Biochemist: How does a nanobody grip a helical surface where greasy side chains lie among polar and charged ones? Our target is the flagellar protein FliJ from Halioglobus.

Target sequence: MKTDAVNYLKDKAEQKKLSDTACFSRDRASKAHLQEQCNALHAYRNEYREKLRLALIEGSPLQLVQEYQVFIGSLDRAIEHANLSMERQERDIEQSMLNMKDSIREHASLNALCTRREERQIEEKNKRELKEMDMIVTSLYQRKQRSEL

Starting nanobody, numbered sequentially along the chain: QVQLVESGGGLVQAGGSLRLACIASGRYASLFDMAWFRQAPGKEREFVAAISWNGGSTYYGESVKGRFTISRDNAKNTVYLQMNRLKPEDTAVYFCAAGLGLGEGYSSSGEYFFWGQGTQVTVSS

The predicted pose of the binder on its target:
């Protein structure tokens, strides 16, 4: 594979690495917010369960008791939805993490290949320069031998 | 407690425009996705539009796509519904709702657990 083709593949792998890393970060941020929403729902539910408990102890009007029960039911449904969304989000994070790890590995492999190719090119250049220097020294020595007659 | 108050309803001629507002108050109000639903007399409640908590995603019912625009201003805890090119069939009570209308559930009223009282929109021929 030619050097310019390997560099092209390395650059393409770097772009994918950056994209997959951003996707993973976005998925984690989405989960953090969903967790915040879930915590708020539980806090509301706990608050209204206490209101209901007090209303029953104090003998509050049936309409008020029923209003609390209906609201708690709505919060229960919202919490169930949030829990299912959390499970889906966890699966998405696992997949985006795997995608990121794979793209990091691919970029690193291509980067190492590019580095080894550059090192070989430098070694070949150095060998040519040493051989040219030897030829110059040999030529100067032969010229000196002729002129001393 | 989250409280939702709608405003901006009224009578308008066909082809006209209205802008509805929904002011959300209470602890955690800015953490919820918001939606508009509507209900005409004798009909079931219909999804109109939804917007994610951060404003990054918007969704529309097929009957309003291209004519209505939902937006939110989190500094004011307010959600807006800009309604253009209104038709008589848009006549309904419009309700603001808050919840977790994420993903494929955004159009289901069951995914929204705080509701406003509604504002009447009437579009005359």
């Amino acid at each position: 594979m030619k050097t310019d083709a390997v560099n092209y593949l390395k650059d393409k792998a770097e772009q994918k690495k950056l994209s997959d890393t951003a996707c993973f970060s976005r998925d984690r941020a989405s989960k953090a917010h969903l967790q915040e929403q879930c915590n708020a729902l539980h806090a509301y539910r706990n608050e209204y369960r206490e209101k209901l408990r007090l209303a029953l102890i104090e003998g509050s009007p049936l309409q008020l008791v029923q209003e609390y029960q209906v609201f708690i039911g709505s919060l229960d449904r919202a919490i169930e939805h949030a829990n299912l969304s959390m499970e889906r989000q966890e699966r998405d994070i696992e997949q985006s993490m795997l995608n990121m790890k794979d793209s990091i590995r691919e970029h690193a492999s291509l980067n190492a290949l590019c580095t080894r190719r550059e090192e070989r090119q430098i070694e070949e250049k150095n060998k040519r320069e040493l051989k040219e220097m030897d030829m110059i020294v040999t030529s100067l020595y032969q010229r000196k031998q002729r002129s001393e007659l | 407690q989250v409280q939702l108050v709608e405003s901006g309803g009224g009578l308008v001629q066909a082809g006209g425009s209205l802008r509805l507002a929904c002011i959300a108050s209470g602890r955690y109000a800015s953490l919820f996705d918001m939606a508009w639903f509507r209900q005409a007399p004798g009909k079931e409640r219909e999804f109109v539009a939804a917007i994610s908590w951060n404003g990054g995603s918007t969704y529309y019912g097929e009957s309003v796509k291209g004519r209505f625009t939902i937006s939110r201003d989190n500094a004011k805890n307010t959600v807006y519904l800009q309604m253009n090119r209104l038709k008589p069939e848009d006549t309904a009570v419009y309700f603001c709702a808050a919840g977790l209308g994420l993903g494929e559930g955004y159009s289901s009223s069951g995914e929204y657990f705080f509701w406003g009282q509604g504002t009447q929109v009437t579009v005359s021929s």

Structural biologist: It has to cover the greasy parts without stranding polar groups. All structures and effects here are computed, not measured, and each variant is compared with the best design so far. The starting design has no reliable pose.

Biochemist: Any binding benefit from Y28E with L31Q, in CDR1?

Structural biologist: None; the pair is a predicted liability. Both positions become more polar, but without a credible pose I cannot say why that costs.

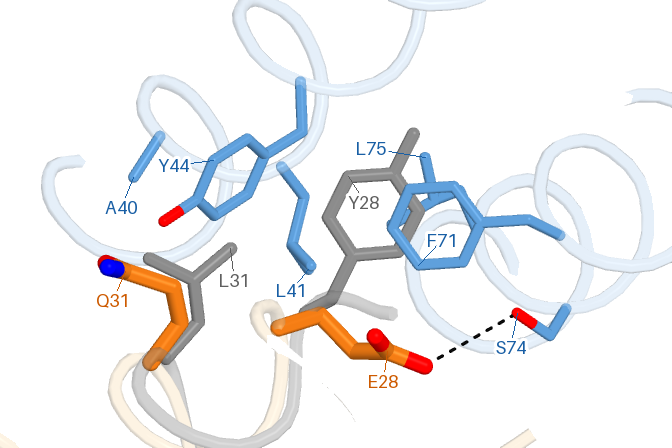
Y28E and L31Q near target Tyr44 and Phe71, with old side chains gray, new ones orange and target residues blue. The close-ups each come from a single predicted structure, whose polar contacts are dashed; the discussion ignores those that don't recur across predictions.

Biochemist: Does L31F, with L100F in CDR3, push affinity up or down?

Structural biologist: Down, the prediction says. The leucines become aromatic, and placement stays uncertain.

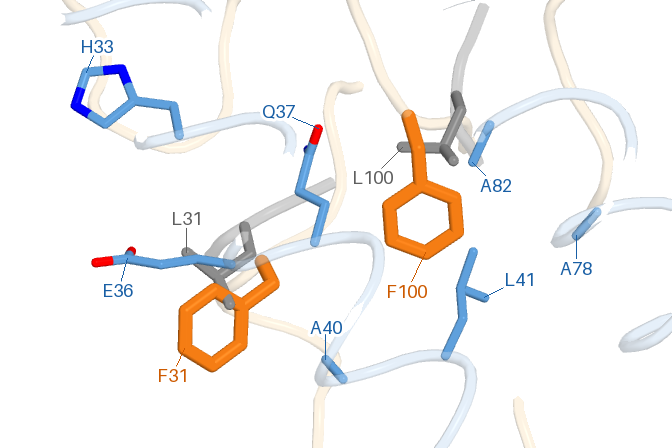
L31F and L100F with target Gln37, Leu41 and Ala78.

Biochemist: Is the interaction likely to be reinforced by L31W alone?

Structural biologist: No, it is predicted to be undermined. Extra bulk here brings no dependable pose.

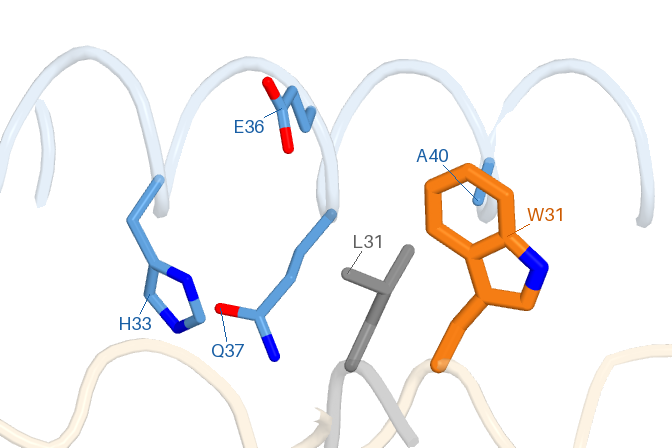
L31W with target His33, Glu36, Gln37 and Ala40.

Biochemist: Tighter or looser after Y28W, plus L100D and E111Q in CDR3?

Structural biologist: Looser, as modelled. A ring grows and a negative charge moves, but there are no trustworthy contacts to interpret.

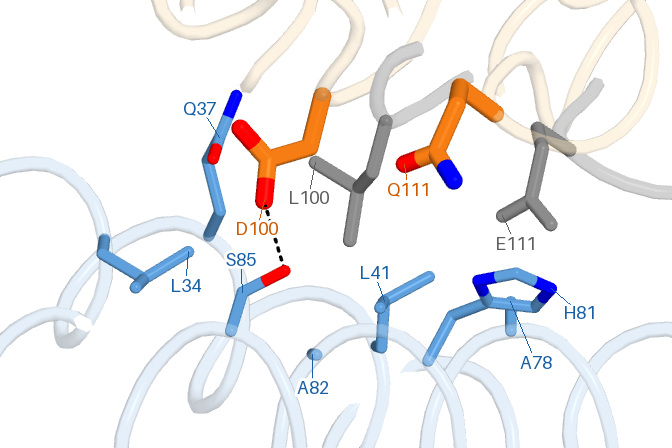
L100D and E111Q with target Leu41, Ala78 and His81.

Biochemist: Is binding diminished with R27K and Y28H in CDR1, plus W53T in CDR2?

Structural biologist: Yes, predicted binding falls. Two large aromatics shrink, and the docking remains unresolved.

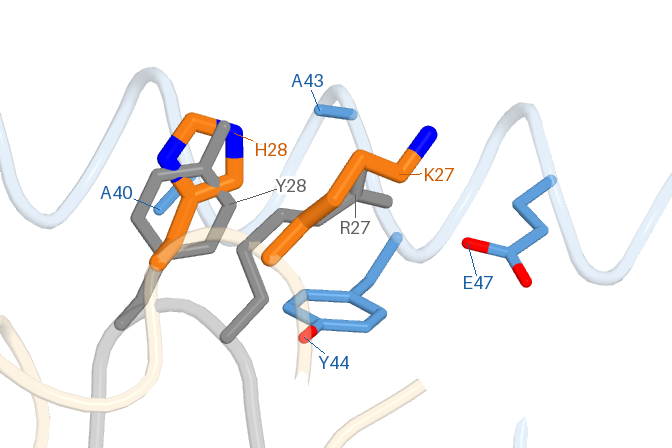
R27K and Y28H with target Tyr44 and Glu47.

Biochemist: Any benefit from Y28R and F32Q, both in CDR1?

Structural biologist: None; a computed liability. Aromatics give way to flexible polar chains, again with no firm pose to explain the loss.

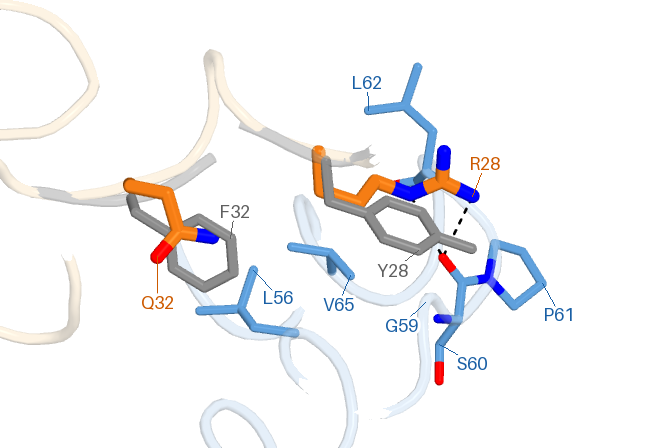
Y28R and F32Q with target Leu56, Pro61 and Leu62.

Biochemist: Your opinion on L102N, in CDR3: affinity up or down?

Structural biologist: Up, by prediction, and a credible pose emerges. The binder's Asn102 packs against target His81 and hydrogen-bonds to it. An amide offers polar pairing that leucine's side chain cannot, which may help settle the loop. This is now the best design so far.

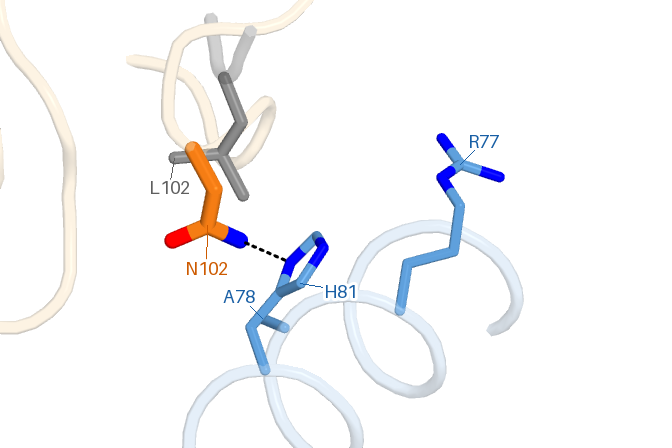
L102N with target Arg77, Ala78 and His81.

Biochemist: Would F32Y with W53S reinforce the interaction?

Structural biologist: No, it is expected to be badly undermined. The binder's Phe32 lay against target Tyr44 and Phe71, and its Trp53 covered His33, Leu34 and Gln37. The variant has no reliable pose. Losing the broad indole or adding a hydroxyl among aromatics could each be responsible.

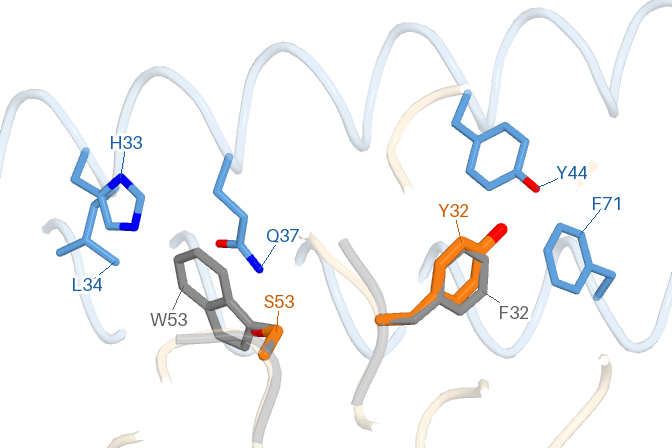
F32Y and W53S with target His33, Gln37, Tyr44 and Phe71.

Biochemist: Tighter or looser after W53L, with E104A and E111W in CDR3?

Structural biologist: Looser, in the model. Leu53 keeps only target His33. Position 104 makes no steady contact either way, while Trp111 gains packing on target Ala78 and His81. The pose shifts, adding backbone hydrogen bonds but separating binder Tyr28 from target Glu47. The gains apparently fail to repay the losses.

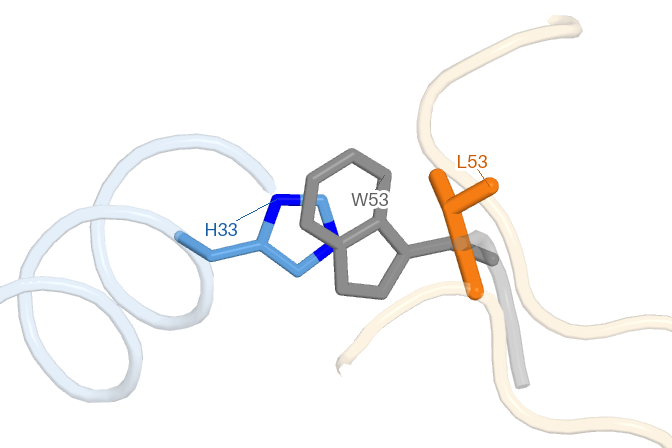
W53L with target His33.

Biochemist: Is binding diminished by F113Y with F114I, in CDR3?

Structural biologist: Yes, sharply, in the prediction. Both phenylalanines rested on target Phe71, with Phe113 also reaching Val70 and Ser74. No convincing pose survives. That nonpolar patch may dislike the hydroxyl or miss the ring at 114; I cannot separate the two.

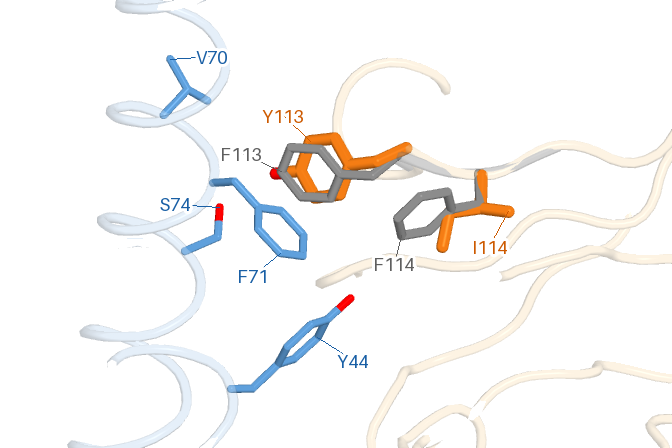
F113Y and F114I with target Val70, Phe71 and Ser74.

Biochemist: Any benefit from L31V with N102Y?

Structural biologist: None; a large predicted liability. Binder Leu31 nestled among target Gln37, Ala40, Leu41 and Tyr44, while Asn102 bonded to His81. Now the pose becomes doubtful. Valine may reach too little, or tyrosine may fit poorly where the small amide sat.

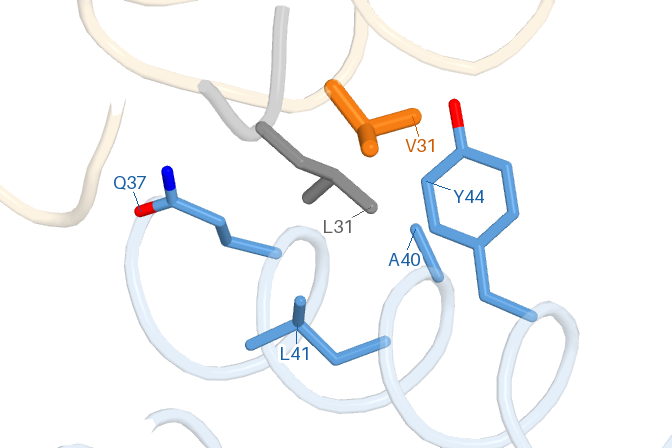
L31V with target Gln37, Ala40, Leu41 and Tyr44.

Biochemist: Does L100T alone send affinity up or down?

Structural biologist: Down, as computed. Leu100 packed on target Phe71, Ser74 and Leu75; threonine meets Gln37 instead. The binder shifts, bringing its N-terminus against target Tyr44 and Tyr48 but losing Tyr28's hold on Glu47. I infer that this patch suits leucine's nonpolar reach and shape.

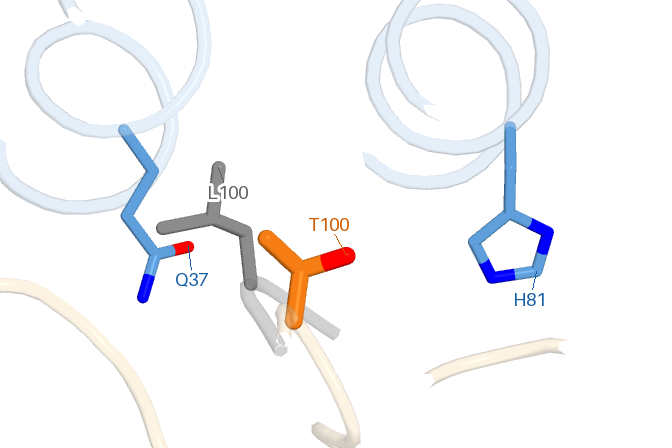
L100T with target Gln37 and His81.

Biochemist: Is the interaction reinforced by R27K with F32W?

Structural biologist: Yes, likely reinforced, the model says. Arg27's salt bridge to target Glu47 gives way to a backbone hydrogen bond from Lys27 to Tyr44. Trp32 leaves target Phe71 but spreads across Gln37, Ala40, Leu41 and Tyr44. In the shifted pose, binder Leu31 gains backbone bonds to His33 and Gln37, while Tyr28 releases Glu47. Broader packing may help, though neither swap is isolated. Both carry forward.

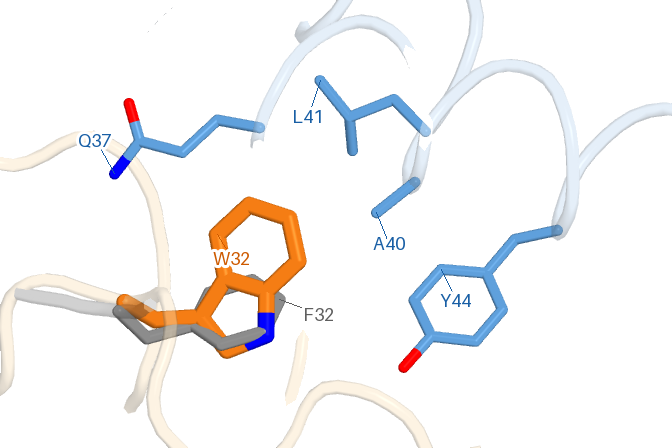
F32W with target Gln37, Ala40, Leu41 and Tyr44.

Biochemist: Tighter or looser after N102V, G110A and F113K, all in CDR3?

Structural biologist: Much looser, by prediction, in a different pose. Asn102 had no steady contact by now, and Val102 gains a backbone bond to target Arg45. Ala110 loses glycine's faint touch on target Arg77. Phe113 had been packing on target Leu41 and Ala78, whereas Lys113 lands near the target's Arg53. Lost packing and repulsion between positive charges plausibly contribute.

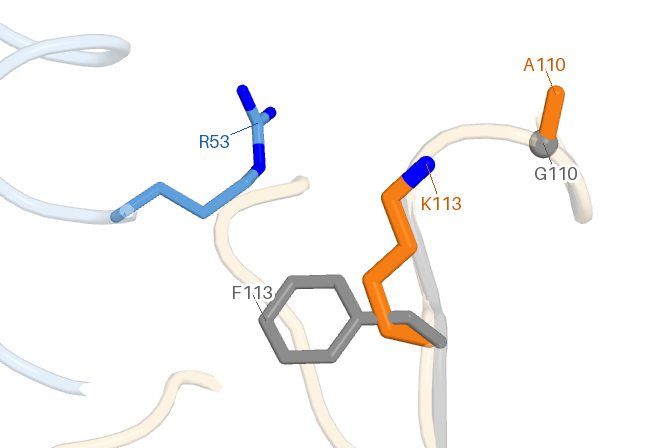
G110A and F113K with target Arg53.

Biochemist: Is binding diminished with W32F, plus G101P and F113N in CDR3?

Structural biologist: No, predicted binding is enhanced. The restored Phe32 keeps only target Tyr44. Pro101 grazes Gln37, Ala78 and His81, where glycine had no steady contact, and Asn113 trades the Leu41 and Ala78 contacts for Phe71. As the pose shifts, some CDR1 backbone bonds go, but Lys27 forms a salt bridge with target Glu47 and Tyr28 regains its hydrogen bond there. Proline might stiffen the loop, though credit belongs to the set. All three are kept.

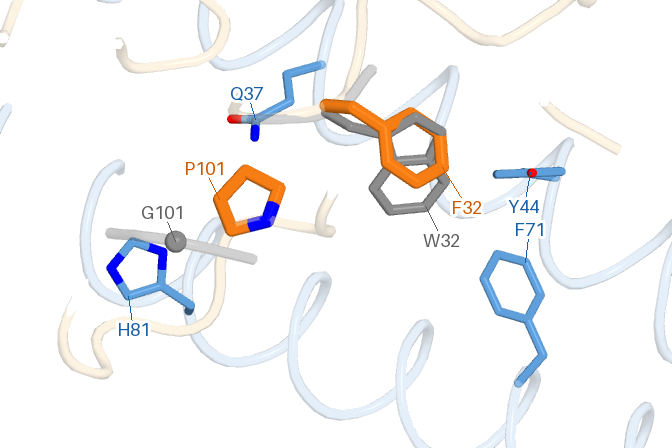
W32F and G101P with target Gln37, Tyr44, Phe71 and His81.

Biochemist: Which design is best overall?

Structural biologist: That last one, carrying R27K, G101P, L102N and F113N. Its modelled interface is confident, and its predicted binding is far better than the starting design's.

Final sequence: QVQLVESGGGLVQAGGSLRLACIASGKYASLFDMAWFRQAPGKEREFVAAISWNGGSTYYGESVKGRFTISRDNAKNTVYLQMNRLKPEDTAVYFCAAGLPNGEGYSSSGEYNFWGQGTQVTVSS

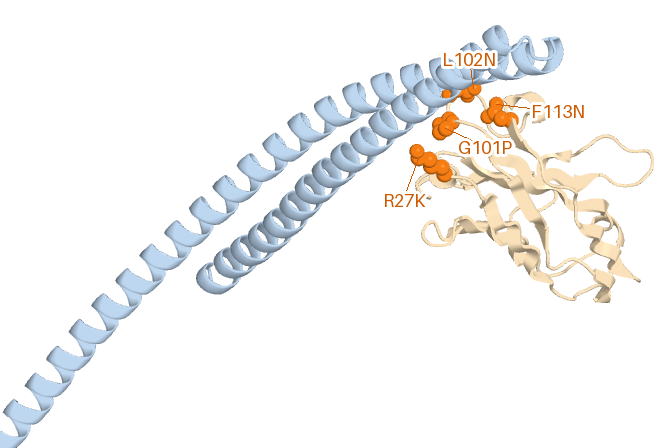
The final complex, with the target pale blue, the binder pale orange and changed side chains as orange spheres.

Biochemist: So what does this target want from a binder?

Structural biologist: The predictions favor a nonpolar center with polar partners at its edges. In the center, binder Leu31 fits against target Gln37, Ala40 and Leu41, and Phe32 against Tyr44. Leu100 and Phe114 meet target Phe71, as does Asn113, so position 113 need not be aromatic.

At one edge, a positive residue at 27 and tyrosine at 28 engage target Glu47. At the other, Trp53's broad ring covers target His33 and Gln37. Asparagine at 102 is the only swap that helped on its own; it ends up against target Arg77, with the backbone of binder Gly103 bonding to His81.

The predictions argue against threonine at 100 and tryptophan at 31. More tentatively, since these came in combinations, they discourage shrinking Trp53, replacing Tyr28, Leu31 or Phe114, and putting lysine at 113.